Client: What surface of this bacterial plasmid stabilization protein does the nanobody cover?

Target: MARIYWTSEASGQLAELDGRSQQAIRRRVDILADSPYAGVALKRDWEGFRKLSAAPLPWVIIYTVRDPETVIIGYLRHARSRWESR

Starting nanobody: QVQLVESGGGLVQAGGSLRLSCAASGIDISDYFMAWYRQDPGKQRALVARIISPDYNIYDDSVKGRFTISRDNAKNTVHLQMNSLKPEDTAVYYCNAFNAATEKSYWGQGTQVTVSS

This is the structural model for those sequences.
């Protein structure tokens, strides 16, 4: 079961969201404790990161698996930004 | 105009050390995920190390415990301390600055590291 660490950047982004969004994102992140690799591995300029959708909310959790017992939540992105929709 | 300039590469014997430096201009590196990549002849660039936050960096498994990535935001520089070098570490090393919000990425010209047995 992996421990979840939040970077100061990701924590700050979360705190700026409304309470409903915060709760939904935290709930989605919690699945990474049992399933660290549930998200999709990213490539190219995003290499080293994975993404996990917080659907139906329009948020994407950008994280990395440091080791099988450690997950680092690095960044939050709005799902409808052009960086993912290409 | 954005520029990343790598330095510190060269020829070194196996077991030796090198310190690569990346001097950035035209951007503030604190707004970027800073990384070092390597490129072998005929292959795509591969991640070596990336700074995730002040407290966490990721490393390719082959360099864990031997390489250390660091940044100095005041000097706008990033470093890669490369210890216990092996012949398989021979490659061109590139500095990368990546802004996750815009997906804008900048690359340096690369610096050659050659490790002789």
């Amino acid at each position: 079961m992996a421990r979840i660490y939040w970077t100061s950047e990701a924590s700050g982004q979360l705190a700026e969201l409304d309470g409903r969004s915060q709760q939904a994102i935290r709930r989605r992140v919690d699945i990474l404790a049992d399933s660290p690799y549930a998200g999709v591995a990213l490539k190219r300029d995003w290499e080293g990161f994975r993404k996990l959708s917080a659907a139906p909310l329009p948020w994407v959790i950008i994280y990395t698996v440091r080791d099988p017992e450690t997950v680092i939540i690095g960044y939050l992105r709005h799902a409808r930004s052009r960086w993912e929709s290409r | 105009q954005v520029q990343l300039v790598e330095s510190g590469g060269g020829l070194v014997q196996a077991g030796g050390s090198l310190r690569l430096s990346c001097a950035a201009s035209g951007i503030d590196i604190s707004d970027y995920f800073m990384a070092w990549y390597r490129q072998d002849p005929g292959k795509q660039r591969a991640l070596v190390a990336r700074i995730i936050s002040p407290d966490y960096n990721i490393y390719d498994d082959s360099v864990k415990g031997r390489f250390t990535i660091s940044r100095d935001n005041a000097k706008n520089t990033v470093h890669l301390q490369m210890n216990s070098l092996k012949p398989e570490d021979t490659a061109v090393y590139y500095c990368n600055a990546f802004n996750a919000a815009t997906e804008k990425s900048y690359w340096g010209q690369g610096t050659q590291v050659t490790v002789s047995s």

Consultant: It covers the target's R44–F49 loop and neighbouring strand residues, including Y5, T64, R66, I72 and Y75. Numbering is sequential along each chain, not an antibody scheme. Every structure and binding outcome here is a computed prediction, not a measurement.

Client: The first round is E103G, in CDR3, where the glutamate rests on target W46. Does it gain binding?

Consultant: No, it is predicted to lose binding. No reliable pose emerges, so the cause is uncertain, though glycine may loosen the loop.

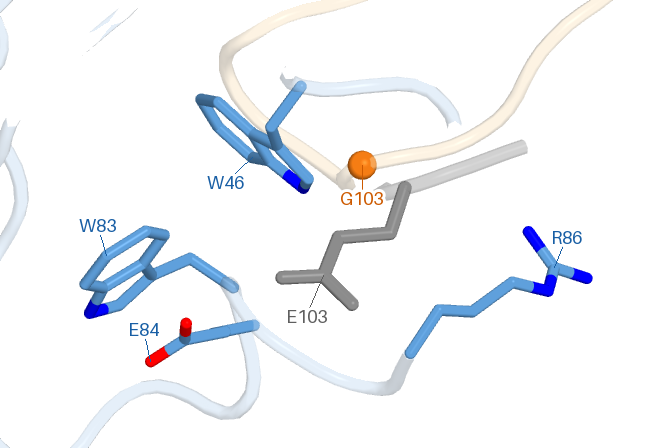
E103G near target W46, W83 and R86, with the old side chain gray, the new orange and target residues blue. These views use one predicted model apiece and draw its polar contacts as dashes; some don't hold up in repeat predictions, and the text doesn't count them.

Client: Also in CDR3, S105 hydrogen-bonds to target D45. How would affinity compare with S105Y?

Consultant: Predicted affinity is lower, with no dependable pose. Tyrosine may be too long to place its hydroxyl where serine does.

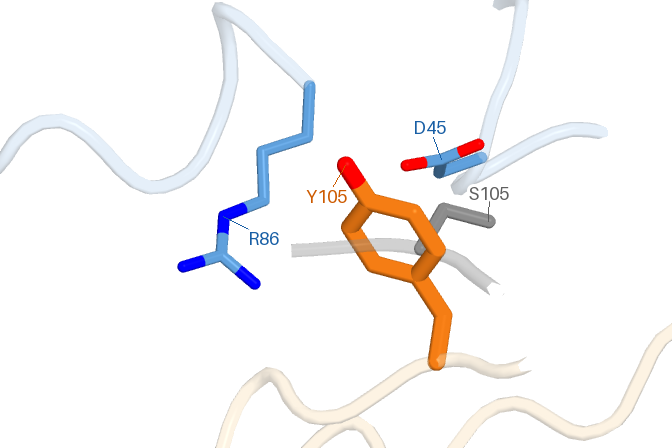
S105Y with target D45 and R86.

Client: In CDR2, Y56 lies against target Y5, R66 and I72. Is Y56F an improvement?

Consultant: Yes, a large predicted improvement, and it becomes the working design. The ring stays against target Y5 and I72. Perhaps this hydrophobic patch suits a ring with no hydroxyl to strip of water.

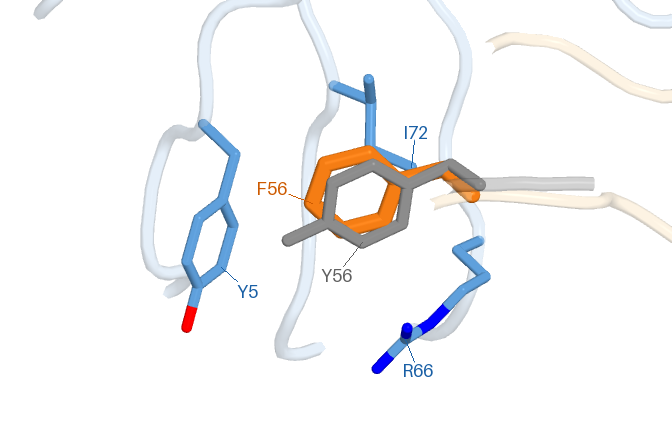
Y56F with target Y5, R66 and I72.

Client: Take R50I/F56I/N57H/F98M. In CDR2, R50 hydrogen-bonds to the backbone of target D45 and E47 and touches F49, F56 meets target Y5 and I72, and N57 grazes target R66. In CDR3, F98 contacts target D45 and W46. Better or worse?

Consultant: Much worse in the prediction, with no convincing pose. Isoleucine cannot make arginine's side-chain hydrogen bonds, but the blame cannot be assigned to one mutation.

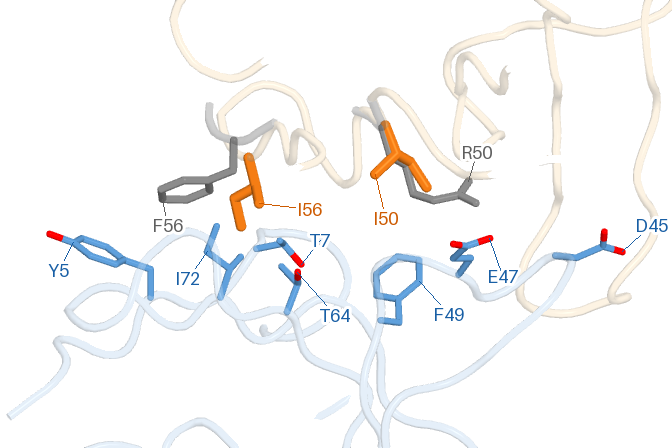
R50I and F56I, laid onto the earlier pose, with target Y5, D45, E47, F49 and I72.

Client: In the working design, E103 touches target W46 and R86 and forms a salt bridge with R77. Does E103K gain binding?

Consultant: No, predicted binding falls sharply, and no pose is trustworthy. A positive charge beside target arginines is probably unwelcome.

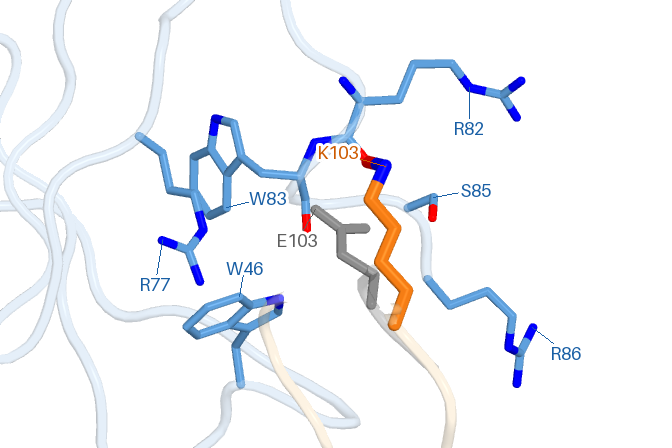
E103K with target W46, R77 and R86.

Client: Imagine E103Q instead, replacing that same salt-bridging glutamate. How does affinity compare?

Consultant: It is predicted to be far lower, again without a settled pose. Glutamine has a similar shape but no charge, suggesting that a long side chain here benefits from being acidic.

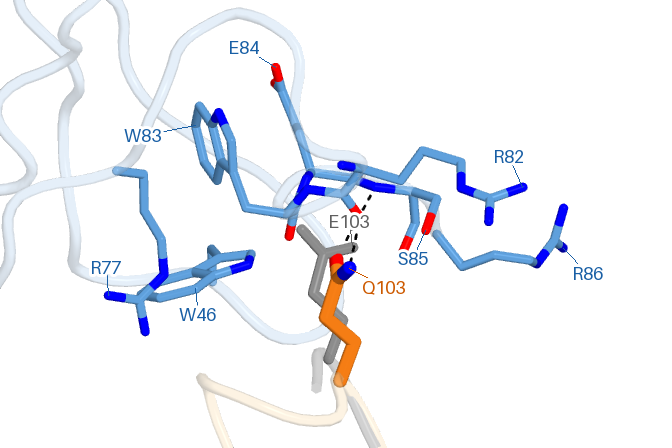
E103Q with target W46, R77 and R86.

Client: In CDR1, F33 sits against target F49. Does F33S improve on the working design?

Consultant: No, it is a big step backward in the model. Serine only brushes target Y75, and probably lacks the nonpolar bulk to cover F49.

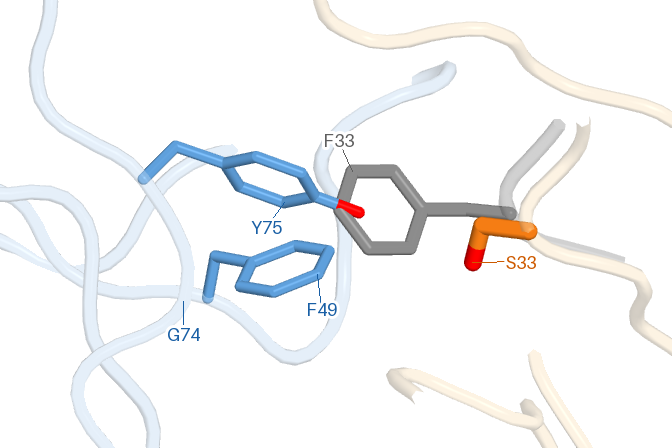
F33S with target F49, G74 and Y75.

Client: Would F98P, replacing the ring against target D45 and W46, make binding worse or better?

Consultant: The prediction is much worse, with no credible pose. Proline may distort the backbone at the base of CDR3.

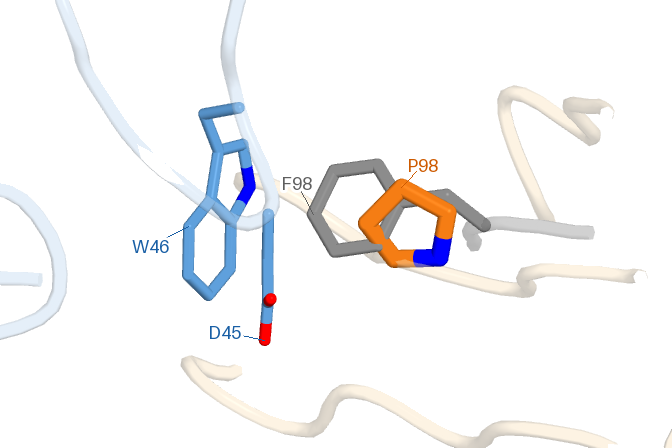
F98P with target D45 and W46.

Client: Is F98Y, at that same contact with target D45 and W46, a gain?

Consultant: No, it is a heavy predicted loss, and the pose is unresolved. The site may have no room for an added hydroxyl.

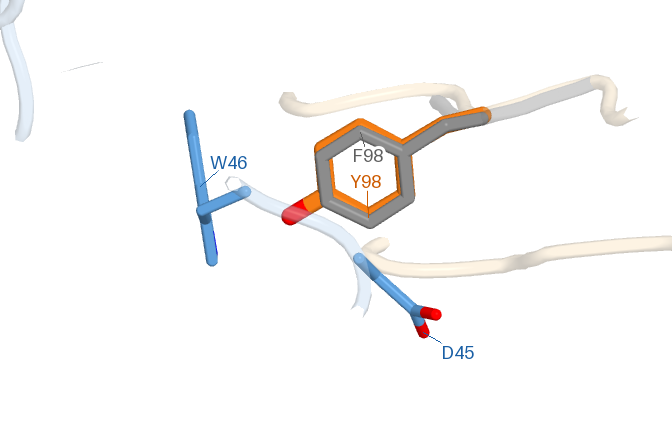
F98Y, laid onto the earlier pose, with target D45 and W46.

Client: Suppose the only change is F33E, replacing the ring on target F49. What happens to affinity?

Consultant: Computed affinity is much lower. Glutamate touches and hydrogen-bonds to target Y75, while binder F56 reaches target T7 and binder A100's backbone bonds to target R77. But the target F49 contact goes, as does binder R50's bond to target D45. The new contacts apparently cannot compensate.

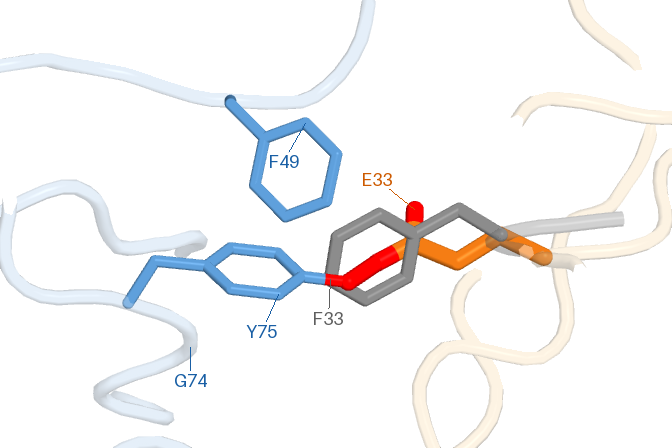
F33E with target F49, G74 and Y75.

Client: Is F98L an improvement over the phenylalanine on target D45 and W46?

Consultant: Yes, a predicted improvement, and it joins Y56F in the working design. Leucine keeps only the target W46 contact. In the binder's framework, Y37 gains a hydrogen bond to target D45's backbone, and L47's backbone gains one to target E47. Binder I52 reaches target I72, though binder I58 leaves target T64. A smaller hydrophobic side chain may let the target loop settle closer.

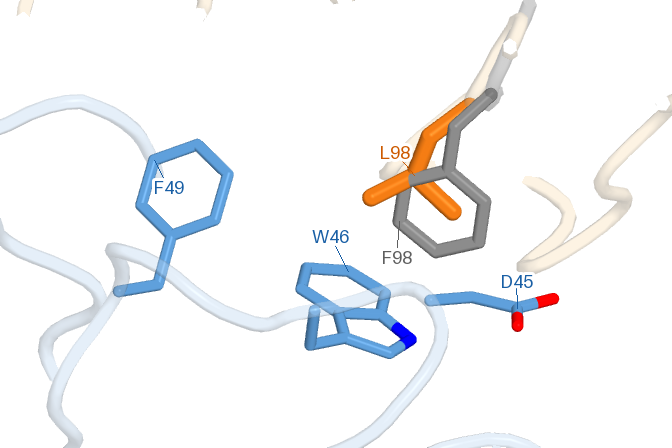
F98L with target D45, W46 and F49.

Client: Would F33L, at the contact with target F49, help or hurt?

Consultant: It is predicted to hurt. Leucine touches target F49 and Y75, and binder K64 bonds to target R66's backbone, but binder I52 loses target I72. A flat ring may fit F49 better than a branched chain.

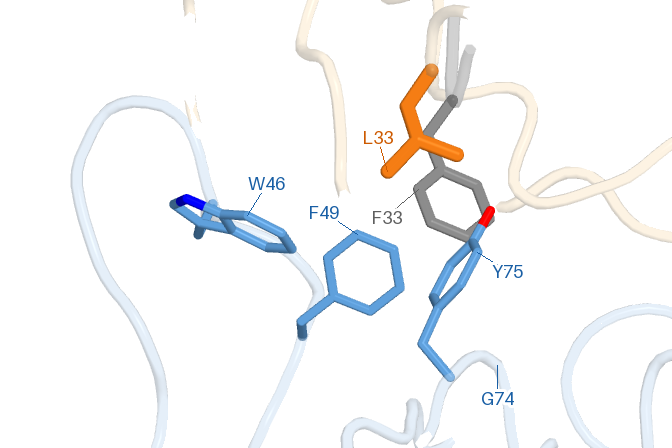
F33L with target F49 and Y75.

Client: Binder N57 only skims target R66. Does N57S gain binding?

Consultant: No, it is neutral in the prediction and is not kept. Serine makes the same glancing contact, so this side chain probably contributes little.

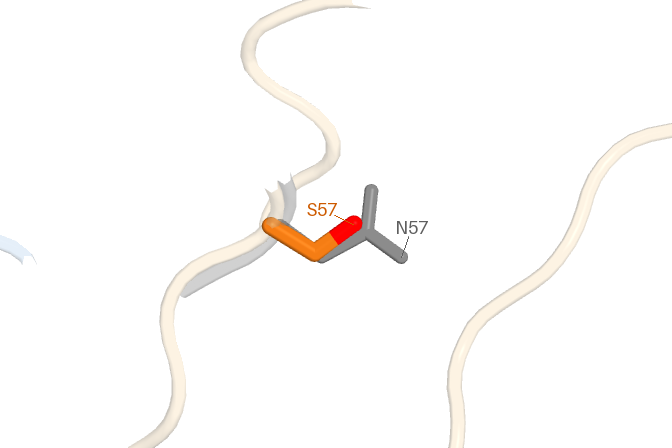
N57S, with no target residue close enough to be drawn.

Client: Picture R50N/F56I/A101Y/E103I. R50 holds the backbone of target D45 and E47 and touches F49, while F56 covers target Y5, R66 and I72. In CDR3, A101 grazes target Y75 and R77. E103 contacts target W46, salt-bridges to R77 and bonds to W83's backbone. How does affinity compare?

Consultant: Modelled affinity is far lower, with no reliable pose. Several polar and aromatic contacts are disturbed together, so their separate costs are unknown.

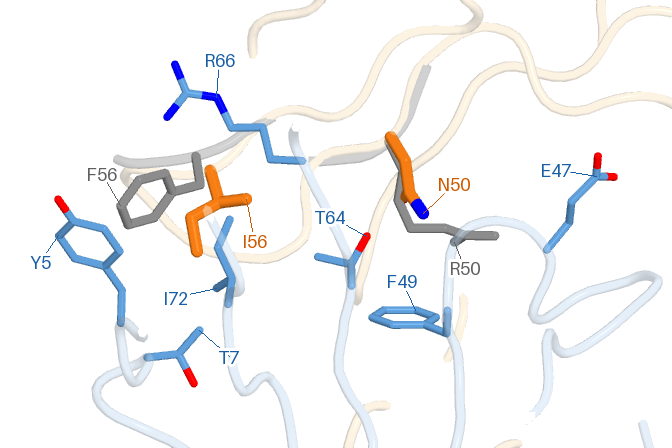
F56I and R50N, laid onto the earlier pose, with target Y5, E47, F49, R66 and I72.

Client: With E103 now engaging target W46, R77 and W83, does E103G improve the working design?

Consultant: No, it is predicted to be on par, so glutamate stays. Glycine scarcely touches target W46, W83 and S85, while binder I58 regains target T64. The contacts do not explain why losing the salt bridge costs so little. With Y56F/F98L present, the remaining interface may be secure enough to tolerate a mutation that hurt the starting design.

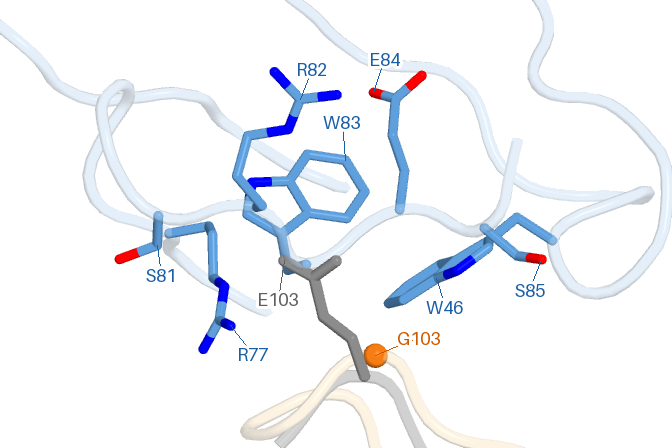
E103G with target W46, R77, W83 and S85.

Client: Consider D28T/A100P/E103G/K104A. D28 in CDR1 and K104 in CDR3 have no lasting target contact. A100 touches target W46 and Y75 and bonds through its backbone to R77, while E103 engages target W46, R77 and W83. Worse or better?

Consultant: Better, as predicted, and all four are kept. P100 rests on target Y75, G103 brushes target W46, W83 and R86, and T28 and A104 make no steady contact. Binder W107 gains a hydrogen bond to target D45, and binder I58 meets target T64, while binder I52 leaves target I72. Proline might stiffen CDR3, but no single mutation can take the credit, and E103G alone is neutral in this background.

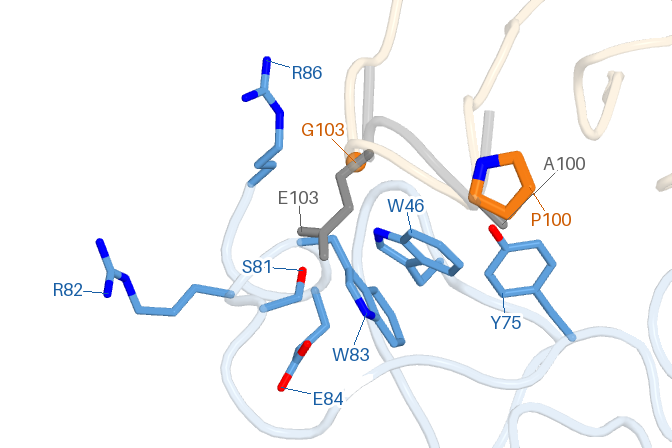
E103G and A100P with target W46, Y75, W83 and R86.

Client: Which design is best overall?

Consultant: The one carrying D28T/Y56F/F98L/A100P/E103G/K104A. It has a confidently modelled interface and is predicted to bind far better than the start.

Its sequence: QVQLVESGGGLVQAGGSLRLSCAASGITISDYFMAWYRQDPGKQRALVARIISPDFNIYDDSVKGRFTISRDNAKNTVHLQMNSLKPEDTAVYYCNALNPATGASYWGQGTQVTVSS

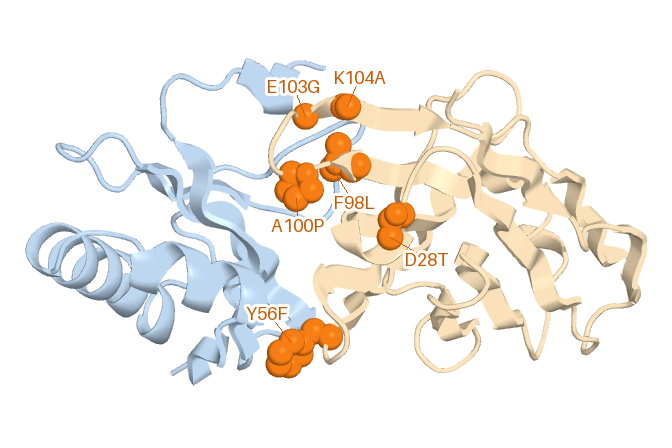
The final complex, with the target pale blue, the binder pale orange and side chains that differ from the start as orange spheres.

Client: So what does this target want from a binder?

Consultant: The predictions favor hydrophobic contacts around a hydrogen-bonded target loop. On the binder, that means phenylalanine at 33 against target F49, phenylalanine at 56 against target Y5 and I72, and leucine at 98 against target W46. Binder Y37 and R50 bond to the loop's backbone, and S105 and W107 to target D45, although of these four only S105 is changed on its own.

The predictions disfavor small or charged residues at binder position 33, and leucine there less strongly. They also go against tyrosine at 56, 98 or 105, and proline at 98. Position 103 depends on context: glutamate is preferred to lysine or glutamine, while glycine is tolerated once Y56F/F98L is in place.